# Designing a minibinder against a 6-phosphogluconate dehydrogenase NADP-binding domain-containing protein

Target, from Gammaproteobacteria: MKIGFVGLGNRGNAIAVNLLRAGHRLVINDLAREMQSNLEIQGAKWCDDLRLLAQGCEAVFTALPGPAEVEQVMLGDSGVFAGMAPGTSYIDLSTSSAKVAAVLAAAGAERGVRVVHAAMIGGVGNAREASLKLEVQGAAADLEACRPLLEQIAGEIVHLGPFA

Starting binder: SEEKIKELKKKLFEAYQKVIDLVHSEEEVEEAEFLKALKEAEDAAKELVEELKKEGDDEEADNVEYQHDQFMAGAHIKWDRKQ

Folding the sequences together gives this model.
């Protein structure tokens, strides 16, 4: 499937490698504009425009340092949500806050986009080996829709319940 | 130094871009040209890793090595498919 991936630090890059190995097509971005040549050689396409990045994606991942960066990337007329179609999925792997998680869930619902937050438990080695533990918040139906993708990057998935 | 690391990162990025351009080229590319570009990327990556370790940035050095290994594997796969 076509997947957007925003946030390519050490774990994010490794997760993106695993998604490429699973046969997905990736459109990628990172705020730091660091080199991501290992993904690009495998066919990942860099896109500077986050709204454009999201167009045609069946799912979009974020793996950013914290909730402020997620809010910056996802919201607004130039953000990822603005390019996402109804019936697609947003998966946030970033460090969460209850405030930002609620804002993202509401923004997704307004557009008919499924939203889950999947907190990553594990280090870079676990990301590289697809053996992360994911602690997921979101509606059970949204988790089940995302589960095939989450199983490609994690060894364990635990549903913590809906957003607060 | 941070200035030297920045220079080495640019050198590595440019070396990687040459390899990417060769494997994505619609024109026929000689294997010797591809192998030369790979050698330049390998040398640039080693130099950056050595400087990062010298500066005590072992975590970034490890990440550069990982991404480099993934890049080289990807380059070989794309080259084989192009042939």
């Amino acid at each position: 499937m076509k997947i957007g991936f925003v946030g390519l630090g050490n774990r994010g890059n490794a997760i993106a490698v695993n998604l490429l190995r699973a046969g997905h097509r990736l459109v990628i971005n990172d705020l730091a504009r660091e080199m991501q040549s290992n993904l690009e050689i495998q066919g990942a396409k860099w896109c500077d425009d986050l709204r454009l990045l999201a167009q045609g994606c069946e799912a979009v991942f974020t793996a950013l340092p914290g909730p402020a960066e997620v809010e910056q990337v996802m919201l607004g007329d130039s953000g990822v949500f603005a390019g996402m179609a109804p019936g697609t999925s947003y998966i946030d792997l970033s460090t969460s806050s209850a405030k930002v998680a609620a804002v993202l869930a509401a923004a997704g619902a307004e557009r008919g986009v499924r939203v889950v937050h999947a907190a990553m438990i594990g280090g870079v080695g676990n990301a590289r080996e697809a053996s992360l533990k994911l602690e997921v918040q979101g509606a059970a139906a949204d988790l089940e829709a995302c589960r095939p993708l989450l199983e490609q990057i994690a060894g364990e998935i635990v549903h913590l319940g809906p957003f607060a | 130094s941070e200035e030297k690391i920045k220079e080495l990162k640019k050198k590595l990025f440019e070396a990687y871009q040459k390899v990417i351009d060769l494997v994505h080229s619609e024109e026929e590319v000689e294997e010797a040209e591809f192998l030369k570009a790979l050698k330049e990327a390998e040398d640039a990556a080693k130099e950056l890793v050595e400087e990062l370790k010298k500066e005590g940035d072992d975590e970034e050095a490890d990440n550069v090595e990982y991404q480099h290994d993934q890049f080289m594997a990807g380059a070989h796969i794309k080259w084989d498919r192009k042939q």

All structures and binding effects described here were computed and have not been checked by experiment.

## Variant 1: Y16R+Q70V+F71Q

Y16R+Q70V+F71Q was predicted to destabilize the complex severely. In the starting binder, Tyr16 rested on target Met35 and Ser37, Gln70 hydrogen-bonded to Arg21, and Phe71 lay against Ser37, Asn38 and Ile41. The variant could not be placed reliably on the target. Losing the aromatic rings may have mattered, but this combination could not single out a substitution.

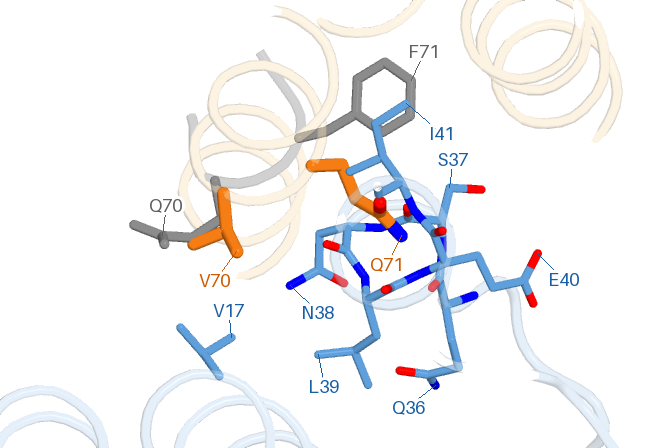
F71Q and Q70V overlaid on the earlier pose near target Val17, Asn38 and Ile41, with old side chains gray, new ones orange and target residues blue. Throughout, dashed lines are the polar contacts of just the one model drawn; the text counts only contacts that most of the models share.

## Variant 2: Y66E+Q67F+F71L

With Y66E+Q67F+F71L, the modelled interface deteriorated sharply. All three positions lay on the binder's third helix, where Tyr66 had touched target Ala14 and Arg128, and Gln67 had met Asn13 and Asn38. No dependable binding arrangement emerged, so the new side chains could not be judged separately.

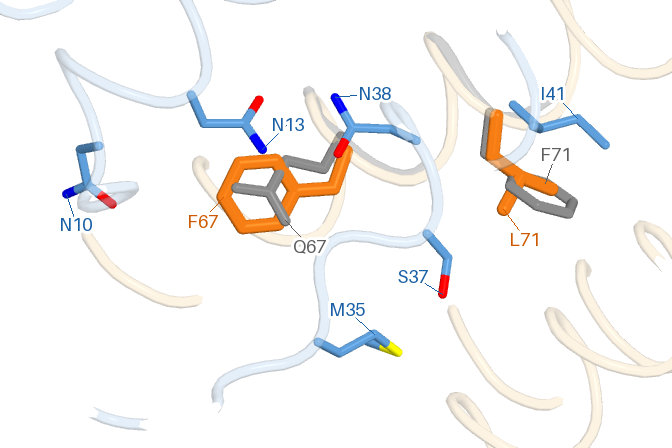
Q67F and F71L overlaid on the earlier pose, with target Asn13, Asn38 and Ile41.

## Variant 3: Q70V

Q70V alone was predicted to stabilize the complex. The binder gave up its glutamine's hydrogen bond to target Arg21, and valine settled against Val17 and Asn38 instead. A compact nonpolar group probably suited this patch better than a flexible amide. The substitution was carried forward in the best design so far.

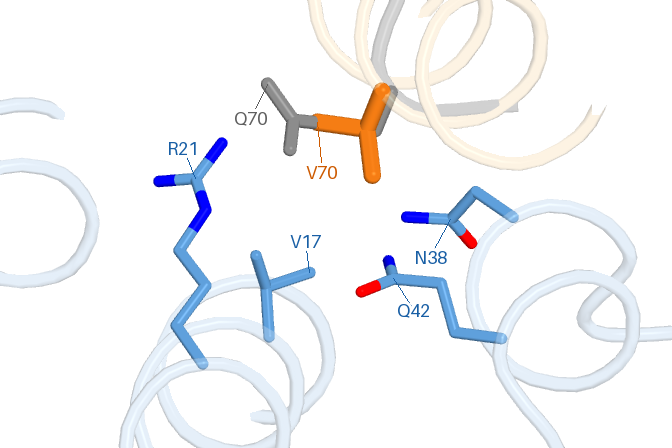
Q70V with target Val17, Arg21, Asn38 and Gln42.

## Variant 4: V70F

The V70F variant was predicted to bind more weakly. Phenylalanine kept valine's contacts, reached target Leu20, Arg21 and Gln42, and added a backbone hydrogen bond with Gln42. Elsewhere, binder Glu60 and Tyr66 gained contacts, but Asp62 lost its salt bridge to target Arg128. The bulky ring may have shifted the helix. Val70 stayed.

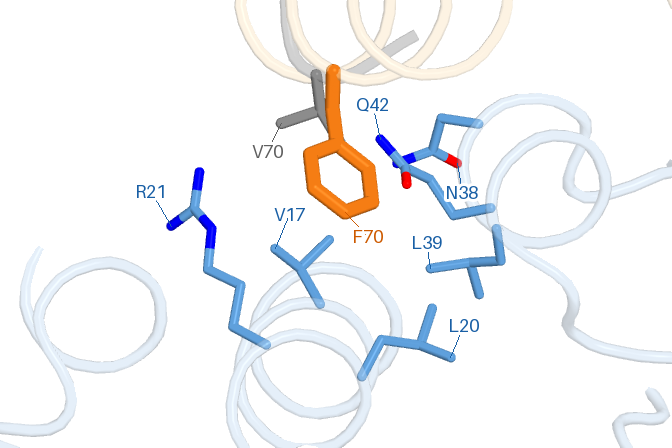
V70F with target Val17, Leu20, Arg21, Asn38 and Gln42.

## Variant 5: Y16M

Y16M was predicted to be harmful. At this site on the binder's first helix, tyrosine and methionine both leaned on target Ser37, so the contacts did not explain the difference. Perhaps the rigid ring offered a better surface than a flexible chain. Tyrosine was retained.

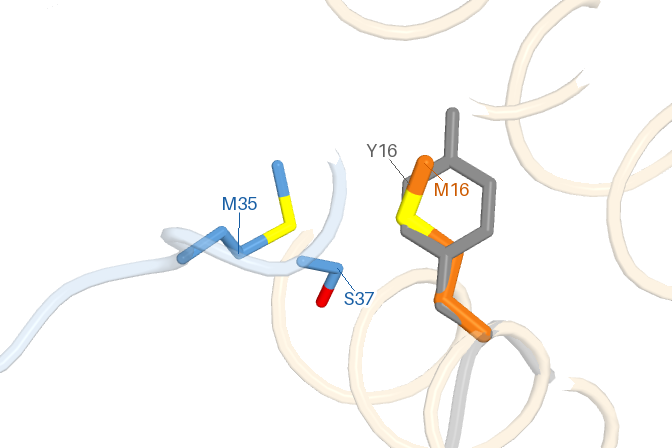
Y16M with target Met35 and Ser37.

## Variant 6: Y66V

The modelled interface became much worse with Y66V. Binder Tyr66 had spanned target Ala14 and Arg128, whereas valine touched only Arg128. The shorter side chain apparently could not bridge that distance, and it lacked the flat face that makes aromatic rings good partners for arginine. The substitution was dropped.

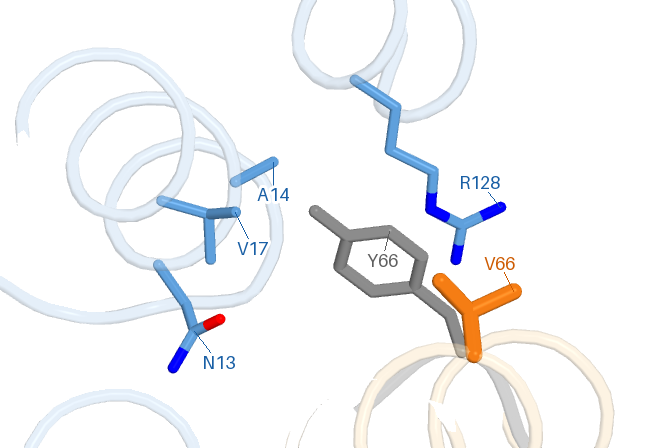
Y66V with target Ala14, Val17 and Arg128.

## Variant 7: Q17M+Y66L+F71G

Q17M+Y66L+F71G was predicted to be very harmful. Binder Gln17 had made no lasting contact with the target, but the other substitutions removed the rings covering target Ala14 and Arg128 and the patch around Ile41. The variant's position on the target was left uncertain. Lost packing was a plausible cause, although no substitution was isolated.

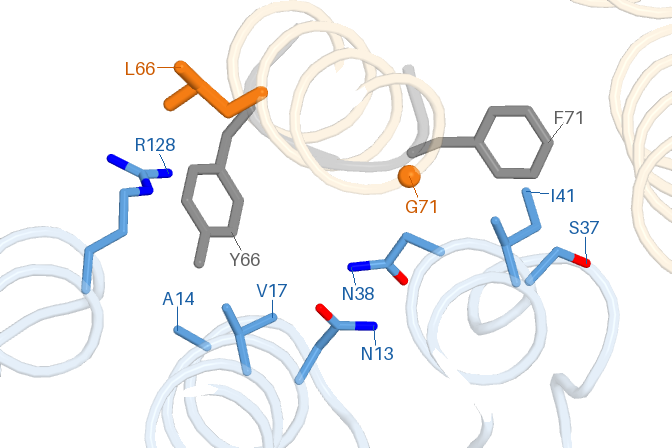
F71G and Y66L with target Ala14, Asn38, Ile41 and Arg128.

## Variant 8: Q67R

Q67R was predicted to make the binder hold more tightly. Like glutamine, arginine lay against target Asn13 and Asn38, but it also touched Met35 and hydrogen-bonded to Asn10, Gln36 and the Met35 backbone. Its length and hydrogen-bond donors seemed well matched to this polar region. Binder Phe13 also picked up target Glu34, while Ile20 left Ser37. Arg67 joined Val70 in the best design so far.

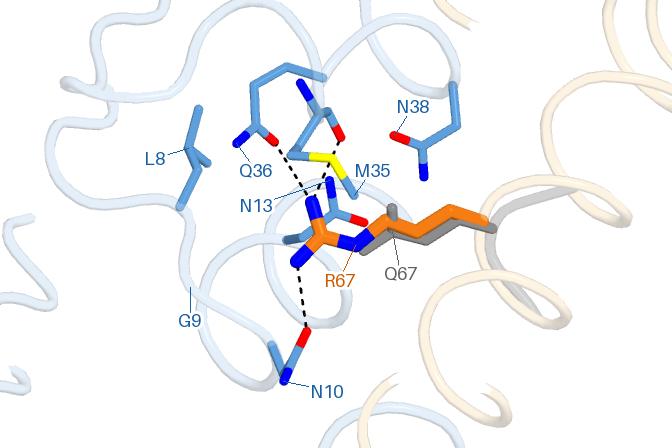
Q67R with target Asn10, Asn13, Met35, Gln36 and Asn38.

## Variant 9: K39Q

K39Q left predicted binding essentially unchanged. Neither lysine nor glutamine at this site on the binder's second helix made persistent contact with the target, which probably explained why removing the charge mattered so little. The substitution was not kept.

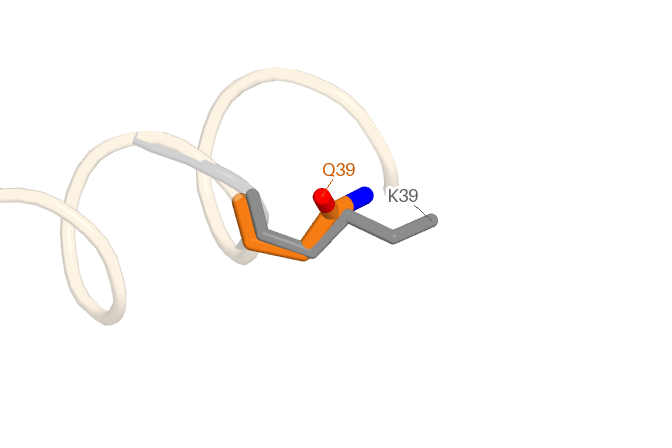
K39Q, with no target residue near enough to be drawn.

## Variant 10: K78A

K78A was predicted to be harmless, though no improvement. Lys78, late in the binder's third helix, had rested on target Gln42, while alanine only grazed Ile41. Binder Ile20 regained target Ser37, and Lys9 lost Met35. The lysine's contact seemed dispensable, but the best design so far stayed as it was.

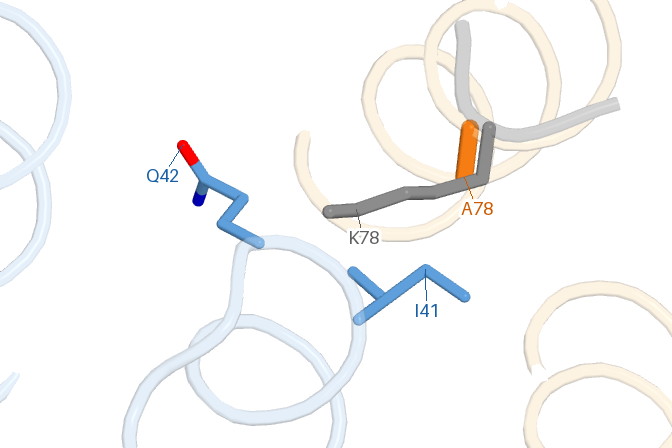
K78A with target Ile41 and Gln42.

## Variant 11: V70E

V70E was predicted to destabilize the complex greatly. Glutamate still touched target Val17 and formed a salt bridge with Arg21, but lost Asn38. Target Met35 also lost binder Lys9 and Arg67 as packing partners, while gaining Phe13. The salt bridge may not have repaid the cost of drawing a charge out of water beside a nonpolar residue. Valine remained.

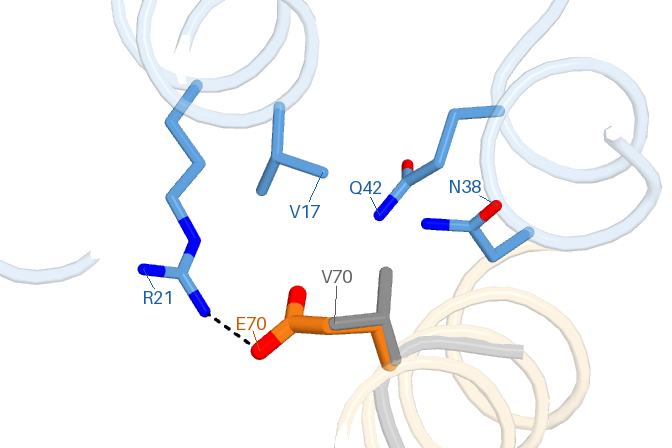
V70E with target Val17, Arg21 and Asn38.

## Variant 12: E60D

The modelled interface neither improved nor deteriorated appreciably with E60D. The substitution shortened an acidic side chain on the binder's third helix, and neither version engaged the target consistently. Glu60 stayed in the best design so far.

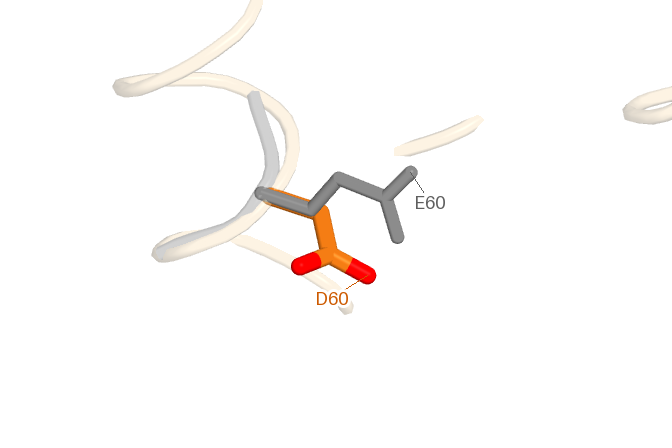
E60D, with no target residue within drawing range.

## Variant 13: A75Y

The A75Y variant was predicted to bind far more weakly. Binder Ala75 had sat against target Ile41, and with tyrosine there, no convincing complex was obtained. There was probably too little room for a large ring, so alanine was kept.

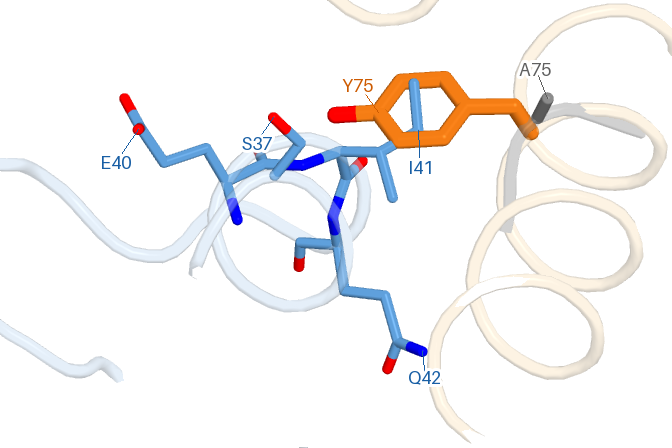
A75Y overlaid on the earlier pose, with target Glu40, Ile41 and Gln42.

## Variant 14: F71Q

On its own, F71Q was predicted to be highly harmful. Glutamine touched the same target residues as phenylalanine, Ser37, Asn38 and Ile41, and added a hydrogen bond to the Asn38 backbone. Binder Ile20 also gained target Ser37 and Glu40. These contacts did not account for the decline, but an amide was likely a poor replacement for a broad hydrophobic ring. Phe71 stayed, having also been absent from all three earlier variants with uncertain placement and multiple substitutions.

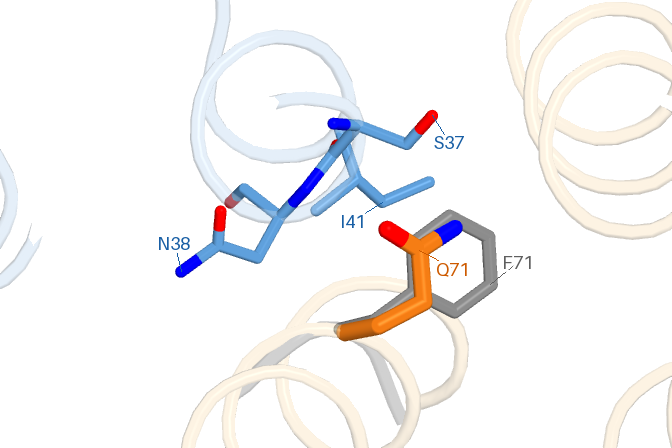
F71Q with target Ser37, Asn38 and Ile41.

## Variant 15: K78Y

K78Y was predicted to be roughly neutral. Tyrosine kept the contact with target Gln42 and hydrogen-bonded to its backbone. Binder Val23 and His24 also reached target Ile41, and Ile20 touched Ser37. Since alanine had fared similarly, position 78 appeared to be a tolerant edge where extra contacts added little. Lysine was left in place.

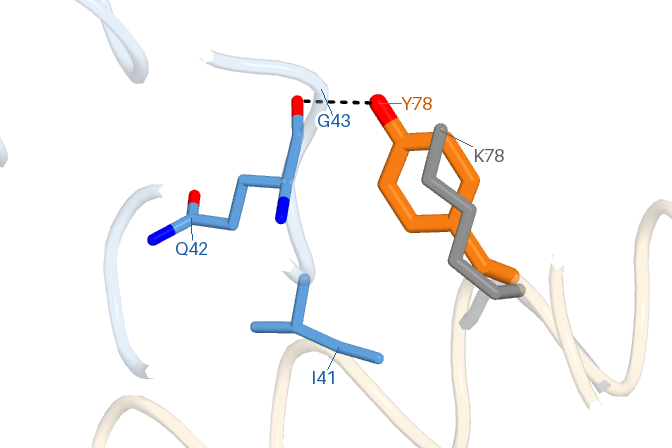
K78Y with target Ile41, Gln42 and Gly43.

## Variant 16: E60D+N63S+I77A

With E60D+N63S+I77A, the modelled interface improved. Binder Asn63 had touched target Asn10 and hydrogen-bonded to Arg128. Serine gave up that bond, and both Ser63 and Asp60 now hydrogen-bonded to Asn10. Position 77 had no stable target contact before or after. Binder Tyr66 gained target Val17 and Val70 gained Gln42, while Ala75 left Ile41 and Lys78 left Gln42.

Because E60D alone had been neutral, the gain apparently required at least one of the other substitutions. The shorter side chains may have fitted around target Asn10 better together, but individual credit could not be assigned. All three were kept.

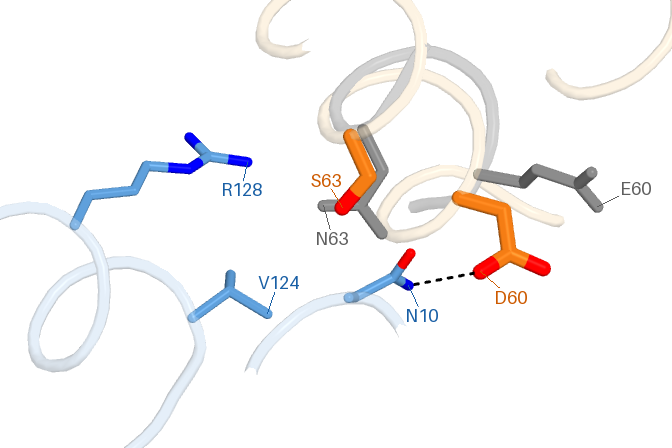
N63S and E60D with target Asn10, Val124 and Arg128.

## The resulting design

The best design overall carried E60D+N63S+Q67R+V70+I77A chemistry from Variants 3, 8 and 16, with valine introduced by Q70V. It was predicted to bind much more tightly than the starting binder, through a confidently modelled interface.

Final binder: SEEKIKELKKKLFEAYQKVIDLVHSEEEVEEAEFLKALKEAEDAAKELVEELKKEGDDEDADSVEYRHDVFMAGAHAKWDRKQ

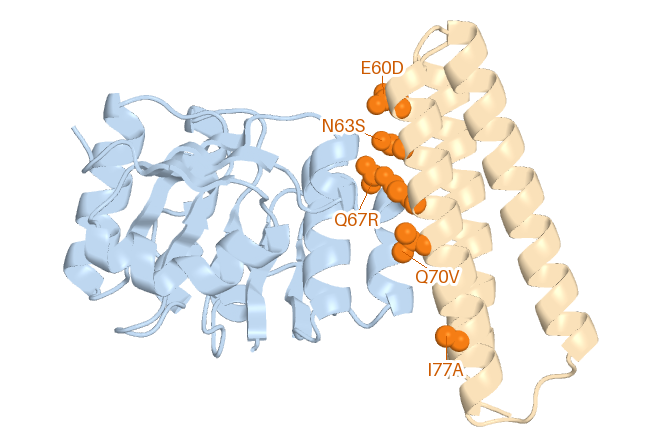
The whole final complex, with the target pale blue, the binder pale orange and side chains that differ from the start as orange spheres.

## What this target wants from a binder

The predictions favored an interface carried mainly by the binder's third helix, with aromatic rings at two sites: Tyr66 across target Ala14, Val17 and Arg128, and Phe71 over Ser37, Asn38 and Ile41. Between them, position 70 did best with a compact, nonpolar valine against target Val17 and Asn38. On the first helix, tyrosine was preferred to methionine at position 16, beside target Ser37.

Around target Asn10, the models favored hydrogen bonding. Binder Arg67 supplied a long donor that also reached Gln36 and the Met35 backbone. The short, polar Asp60 and Ser63 joined it, though they helped only as part of a combination. Binder Asp62 kept its salt bridge to target Arg128.

The predictions argued against removing the rings at binder positions 16, 66 and 71, placing a bulky or acidic residue at 70, or putting a large ring at 75. Positions 39 and 78 tolerated the changes tried. Added contacts were an unreliable guide: a new salt bridge or hydrogen bond could accompany much weaker predicted binding when it replaced a well-fitting nonpolar side chain.